Q: The target is hemoglobin from Aeromonas, possibly a single domain of it.

Target sequence: MTFDEIDLVQRAWSRISLFSNAFVREIYQELFRLDERLETMFSLTDDRLIDKVAQTLNTVLTSLEQLDSLRFIIRHLGERHRQYGVLPAHFDLVKEAMTRVMACRLGEYFTPALALAWSGAYDEIAAIMIEGLQAEEPCTEGADMDISQ

Starting minibinder: SRAARVRAARRRLALPQLVLRQIDAIFFTDDAPQPPSGHTPASRRTWRRIHDEVEARLRREIARLKRFLRENA

Here is the predicted structure of the unmutated complex.
């Protein structure tokens, strides 16, 4: 990502992050509209889920210039999503849901330039998540202790 | 220069400290919602392992940067 693309995404995020919990709820609602089967994988009645997703999203988006430093963390988040039965194809649905909610909330400020920058940011992060999602369990984690699944 | 490296290390220290403060939220430990299916003691051990591995790595990076700053400030 270029500096200008990061700036576009981060300025858009600063507008959305004032209401980040509502934004996250809307993403899940849109996601379930796109694929009803996903509703059994996540519960919208748990405000702690919404709060934690919003905090994680904020940390990543406000630190995009240091994405290489976050790669380890993002990859491990992907590994955890495997435990929920998340598939790589689900990230396409999430992209659509997030993009639609962003466009709705930003209106005329969701310019073609921002849409392209957002798409690039999302794809880069999703690729790291998918690396973690598809990673093999470490077979030597704690060699004197077997905690693998 | 050494002064530039010190300034860079101070800037770099902020992110791992921020993530460490938020690690329970980021990795859903202790108060995490239950998975919708397949929840097992093995699942909880995997979540704890991931959390502990990330925490240990963050603490090592913070310690490395603080040692550099102590030795070069």
């Amino acid at each position: 990502m270029t500096f200008d693309e990061i700036d576009l995404v981060q300025r858009a995020w600063s507008r959305i992050s004032l209401f980040s919990n509502a934004f996250v709820r809307e993403i899940y609602q849109e996601l379930f509209r796109l694929d009803e089967r996903l509703e059994t994988m996540f519960s919208l009645t748990d405000d702690r889920l919404i709060d934690k997703v919003a905090q994680t999203l904020n940390t990543v988006l406000t630190s995009l210039e240091q994405l290489d430093s976050l790669r380890f963390i993002i990859r491990h988040l992907g590994e955890r999503h495997r435990q929920y039965g998340v598939l790589p194809a689900h990230f396409d649905l999430v992209k659509e849901a997030m993009t639609r909610v962003m466009a709705c909330r930003l209106g005329e400020y969701f310019t073609p330039a921002l849409a392209l920058a957002w798409s690039g940011a999302y794809d880069e992060i999703a690729a790291i998540m998918i690396e973690g999602l598809q990673a093999e369990e470490p077979c030597t984690e704690g060699a004197d202790m077997d905690i693998s699944q | 220069s050494r002064a530039a490296r010190v300034r860079a290390a101070r800037r770099r220290l902020a992110l791992p400290q921020l993530v460490l403060r938020q690690i329970d939220a980021i990795f859903f430990t202790d108060d995490a919602p239950q998975p919708p299916s397949g929840h097992t003691p093995a699942s909880r051990r995997t979540w704890r392992r991931i959390h502990d591995e990330v925490e240990a790595r963050l603490r090592r990076e913070i310690a490395r940067l603080k040692r550099f700053l102590r030795e070069n400030a």

All structures and binding effects discussed here are predictions, not measurements.

What happens in the first step, with the binder mutations L15N and D24N?

A: The pair is predicted to be severely damaging. In the binder's first helix, Leu15 rests against the target's Ser63, Gln66 and Leu70, while Asp24 only grazes the target's Lys52. With both replaced, the model finds no reliable binding arrangement. Losing leucine's hydrophobic contact is a plausible cause, though this step cannot separate the mutations. The starting design remains the parent sequence, meaning the best so far, on which each step builds.

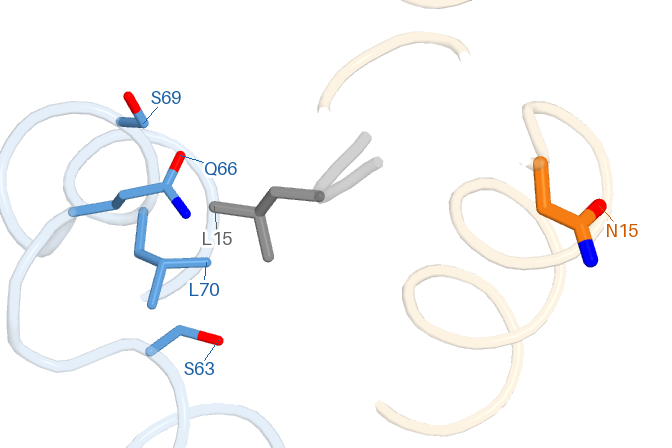
L15N near the target's Ser63, Gln66, Ser69 and Leu70, with the variant overlaid on the parent's pose, the old side chain gray, the new one orange and target residues blue. Each close-up shows one of several predicted models, with close polar atoms joined by dashes; the text follows the consensus of the predictions, so the two can differ.

Q: What does P33A do in the binder's loop?

A: It is predicted to be tolerated, with no real change. Pro33 lies against the target's Leu49, whereas alanine meets the target's Lys52, and the salt bridge from binder Asp31 to target Arg48 disappears. The rigid proline ring seems dispensable here, but alanine offers no advantage and is not kept.

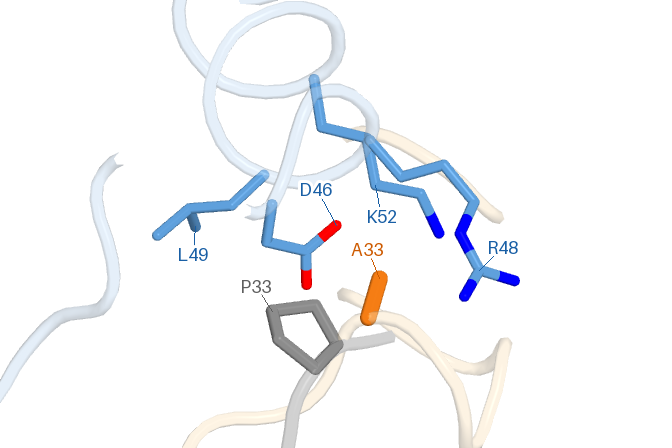
P33A beside the target's Asp46, Arg48, Leu49 and Lys52.

Q: How does R57M fare, in the binder's second helix?

A: This mutation is predicted to be damaging. Arg57 leans on the target's Phe72, and the methionine variant cannot be placed with confidence. Methionine ordinarily suits an aromatic neighbor, so that contact alone does not explain the result. The parent sequence stands.

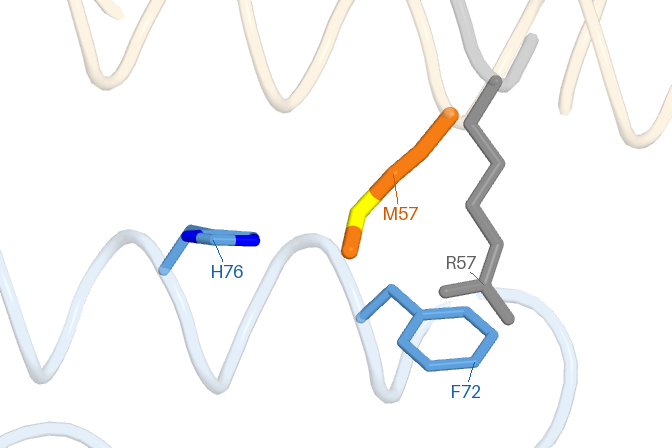
R57M with the target's Phe72 and His76.

Q: And R49K together with E53Q, in the same helix?

A: Together they are predicted to be damaging, and neither is retained. Binder Arg49 forms salt bridges with the target's Glu79 and Glu137 and touches its Glu141, while binder Glu53 sits near the like charge of that same Glu141. The variant has no dependable pose. Lysine keeps the positive charge but may bridge these acids less well than arginine's broad guanidinium group, although either mutation could be responsible.

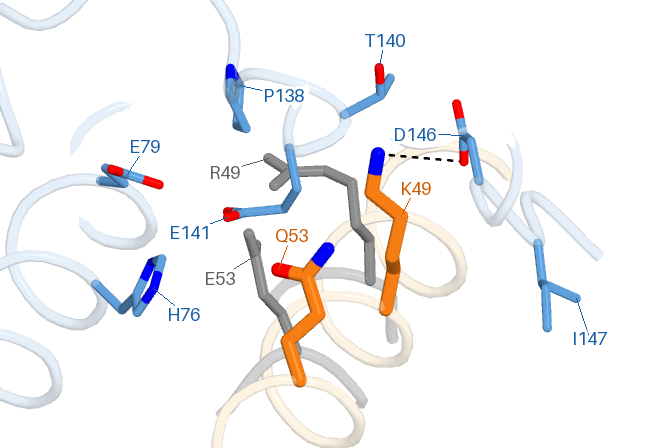
R49K and E53Q with target residues including His76, Glu79 and Glu141.

Q: What about F27T, in the binder's loop?

A: F27T is predicted to be damaging, so Phe27 stays. Its ring lies against the target's Ile73, His76 and Leu77, and it also has a backbone hydrogen bond with the target's Arg80. With threonine, no convincing complex emerges. A small polar side chain probably cannot cover this largely hydrophobic stretch of target helix.

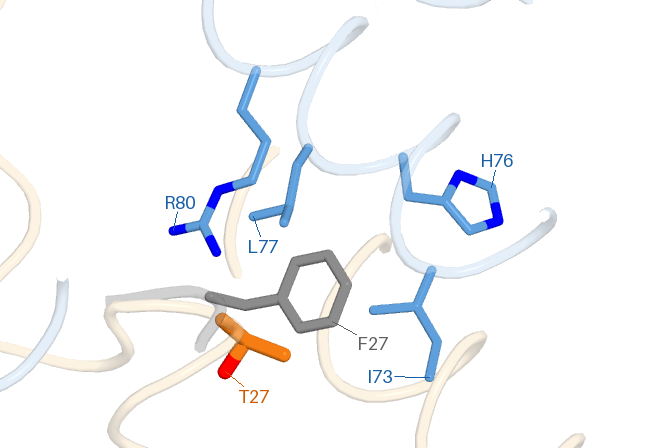
F27T among the target's Ile73, His76, Leu77 and Arg80.

Q: Next door, in the binder's first helix, what comes of I26Y?

A: Tyrosine there is predicted to be damaging and is set aside. Ile26 makes a hydrophobic contact with the target's Leu77, while the variant's placement is too uncertain to assign contacts. The hydroxyl may be costly to bury beside a leucine, since a buried polar group needs a hydrogen-bond partner to replace water.

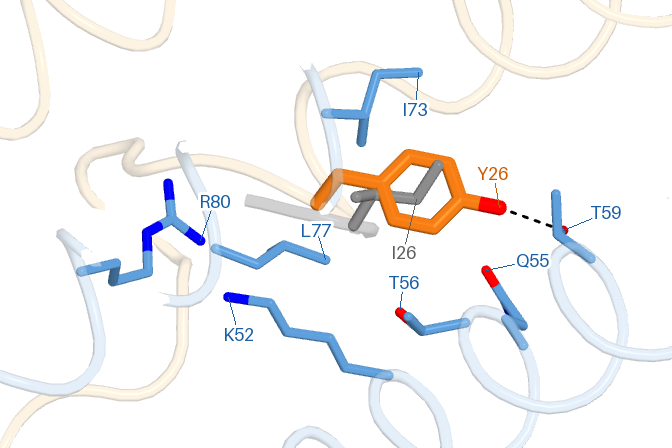
I26Y with target residues including Thr56, Thr59, Ile73 and Leu77.

Q: What is the effect of R45G, in the binder's second helix?

A: It is predicted to be damaging and is not adopted. Arg45 has no consistent contact with the target, yet the glycine variant lacks a reliable pose. The contacts do not account for this.

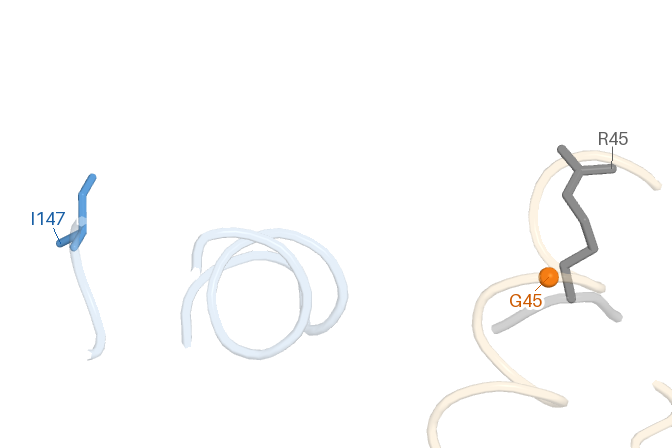
R45G shown with the target's Ile147.

Q: And R45Y, at the same position?

A: This too is predicted to be damaging, again without a trustworthy complex. Since both a tiny and a bulky replacement do worse, arginine may contribute indirectly, through its charge or its tendency to form helices. The parent sequence keeps Arg45.

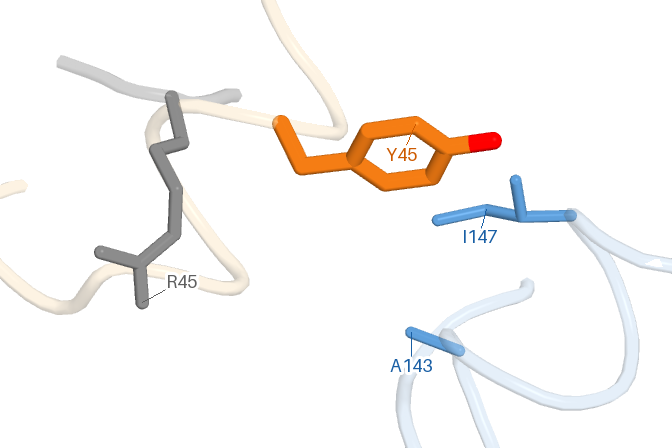
R45Y shown with the target's Ala143 and Ile147.

Q: What does L15N do by itself?

A: Alone, it is predicted to be severely damaging. Binder Leu15's packing against the target's Ser63, Gln66 and Leu70 gives way to an uncertain pose. Asparagine is similar in size but polar, which suggests that hydrophobic character matters here. This mutation is enough to explain the first step, leaving the effect of D24N unknown. Leu15 stays.

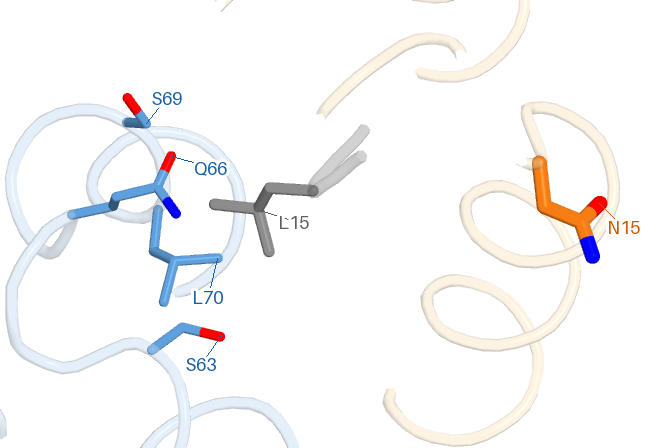
L15N overlaid on the parent's pose, near the target's Ser63, Gln66, Ser69 and Leu70.

Q: How about P33D in the binder's loop, combined with W47F in its second helix?

A: The combination is predicted to be strongly advantageous and becomes the parent sequence. Where Pro33 touches the target's Leu49, Asp33 lies against the target's Lys52 and forms a salt bridge with it. Phe47 keeps tryptophan's contacts with the target's Arg80 and Tyr84 and adds Gln83. Elsewhere, binder Leu18 meets target Thr59 and binder Ala25 meets target Lys52, while binder Asp31 loses its salt bridge to target Arg48. Charge pairing and a more compact ring may both help, but neither mutation can take the credit alone.

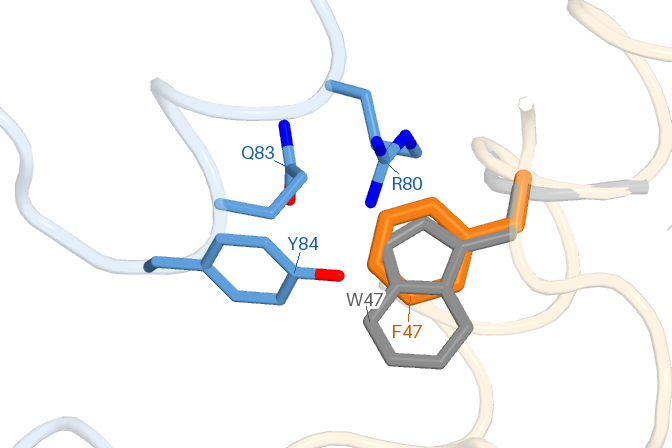
W47F beside the target's Arg80, Gln83 and Tyr84.

Q: On that parent sequence, what does I26H do?

A: Histidine is predicted to be damaging and is not carried forward. Binder Ile26 now sits against the target's Thr56 and Leu77, whereas His26 touches and hydrogen-bonds to the target's Gln55. Binder Pro35 gains contact with target Met41, but the binder's Leu18, Ala25 and Phe27 lose the target's Thr59, Lys52 and His76, respectively. The new hydrogen bond apparently does not repay the lost packing. As with tyrosine, a side chain bearing a polar group seems ill suited here.

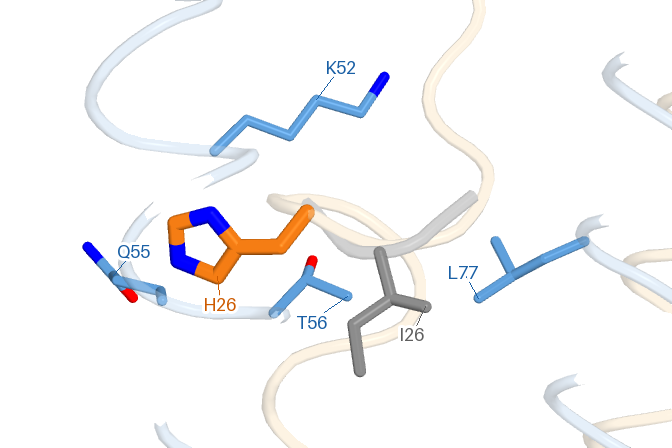
I26H among the target's Lys52, Gln55, Thr56 and Leu77.

Q: What follows from P16Y, in the binder's first helix?

A: This step is predicted to be strongly advantageous, and Tyr16 joins the parent sequence. Pro16 has no lasting target contact, but tyrosine reaches the target's Ser69 and Phe72 and hydrogen-bonds to the Ser69 backbone. Binder Arg12 gains a backbone hydrogen bond with target Gln66, and binder Gln34 a hydrogen bond to target Arg80. Meanwhile, the binder's Leu18, Phe28 and Val54 lose packing against the target's Thr59, Arg80 and Phe72, respectively. The benefit may come both from the new contacts and from removing a proline, which interrupts a helix's backbone hydrogen bonding.

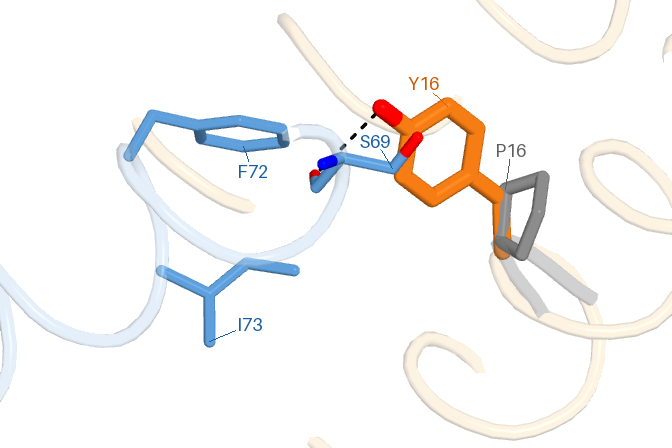
P16Y beside the target's Ser69, Phe72 and Ile73.

Q: What happens with E53Q on its own?

A: It is predicted to be tolerated, leaving the design about level and the parent sequence unchanged. Glutamate and glutamine alike only brush the target's His76. That points toward R49K as the trouble in the earlier pair, though the parent sequence has changed in between.

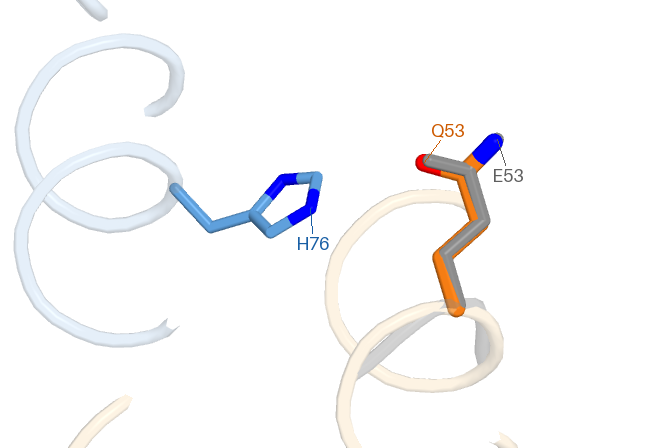
E53Q near the target's His76.

Q: How does I26F compare with the parent sequence?

A: Phenylalanine is predicted to be advantageous and is carried forward. In this parent, binder Ile26 contacts the target's Thr56, while Phe26 spans Thr56, Thr59, Ile73 and Leu77. Binder Tyr16 also reaches target Ile73. Backbone hydrogen bonds appear between binder Arg11 and target Gln66 and between binder Asp24 and target Lys52, while that between binder Phe27 and target Arg80 is lost. Taken with tyrosine and histidine, this suggests that the site has room for a ring but prefers a nonpolar one, with the caution that each mutation has a different parent.

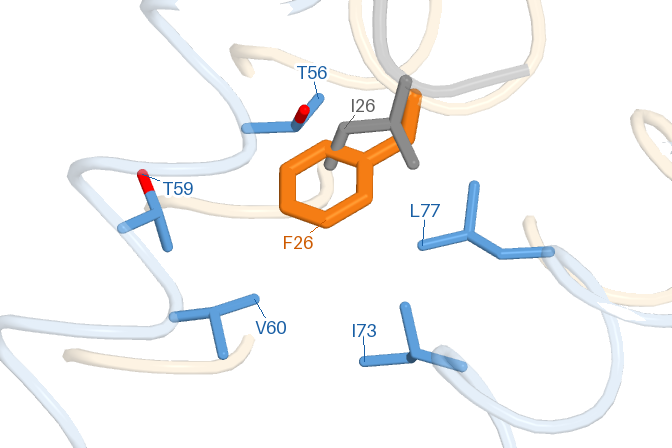
I26F among the target's Thr56, Thr59, Val60, Ile73 and Leu77.

Q: And F28P, in the binder's loop?

A: Proline is predicted to be tolerated, with little difference either way. Phe28 touches the target's Leu49, Lys52 and Arg80. Pro28 retains only the packing and backbone hydrogen bond with Arg80, so the aromatic ring's other contacts may add little, or a stiffer loop may offset their loss. The parent sequence keeps Phe28.

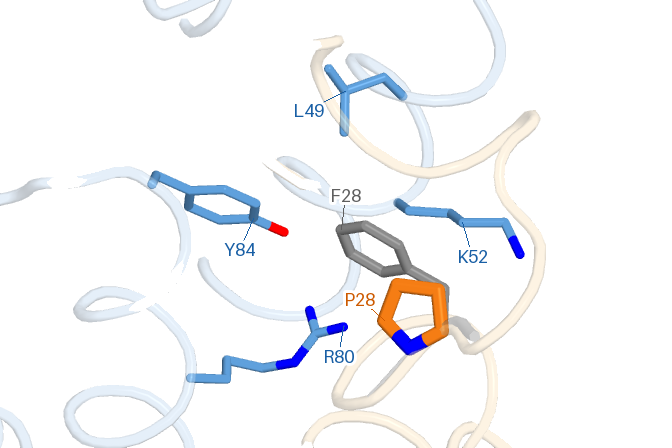
F28P with the target's Leu49, Lys52, Arg80 and Tyr84.

Q: What does R57M do on the current parent sequence?

A: Here it is predicted to be tolerated, bringing no gain, so Arg57 stays. Methionine preserves the contact with the target's Phe72 and adds Ile73, and binder Glu53 gains a hydrogen bond to target His76. In exchange, the binder's Tyr16 and Leu58 come away from target Phe72, and binder Phe27 from target Arg80. The same mutation is predicted to be damaging in the starting design, so the remodelled interface may depend less on this arginine.

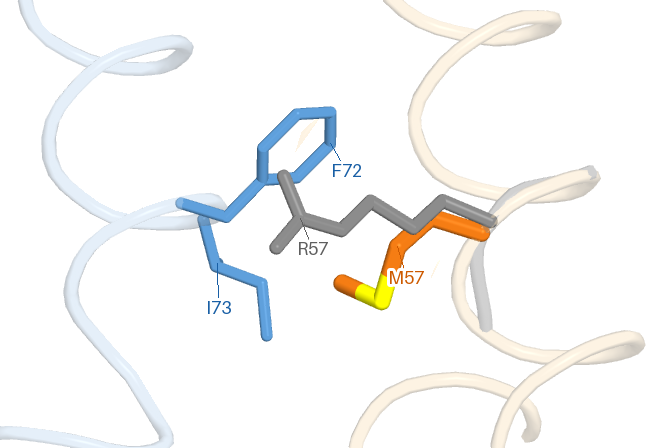
R57M beside the target's Phe72 and Ile73.

Q: Which design ranks best overall?

A: The one carrying P16Y, I26F, P33D and W47F. Together these are predicted to be strongly advantageous over the start, and the interface is modelled with confidence.

Final sequence: SRAARVRAARRRLALYQLVLRQIDAFFFTDDADQPPSGHTPASRRTFRRIHDEVEARLRREIARLKRFLRENA

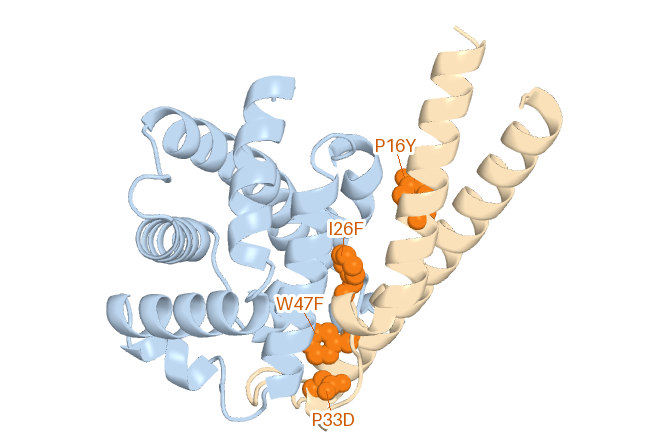
The whole final complex, with the target pale blue, the binder pale orange and the side chains changed by P16Y, I26F, P33D and W47F as orange spheres.

Q: What does this target want from a binder?

A: The predictions favor hydrophobic coverage of the target's helices. Binder Leu15 lies on the target's Leu70, Phe26 and Phe27 cover its Ile73 and Leu77, and Tyr16 sets a ring against its Phe72 while hydrogen-bonding to its Ser69 backbone.

Around that core, they favor an acid at binder position 33, facing the target's Arg48 and Lys52, in combination with Phe47 against the target's Arg80, Gln83 and Tyr84. They also favor keeping binder Arg45 and probably Arg49, which pairs with the target's Glu79. Binder positions 28, 53 and 57 accept some change, though at 57 this depends on the rest of the sequence.

The predictions argue against small polar side chains at binder positions 15 and 27, rings bearing polar groups at 26, proline at 16, and glycine or tyrosine at 45.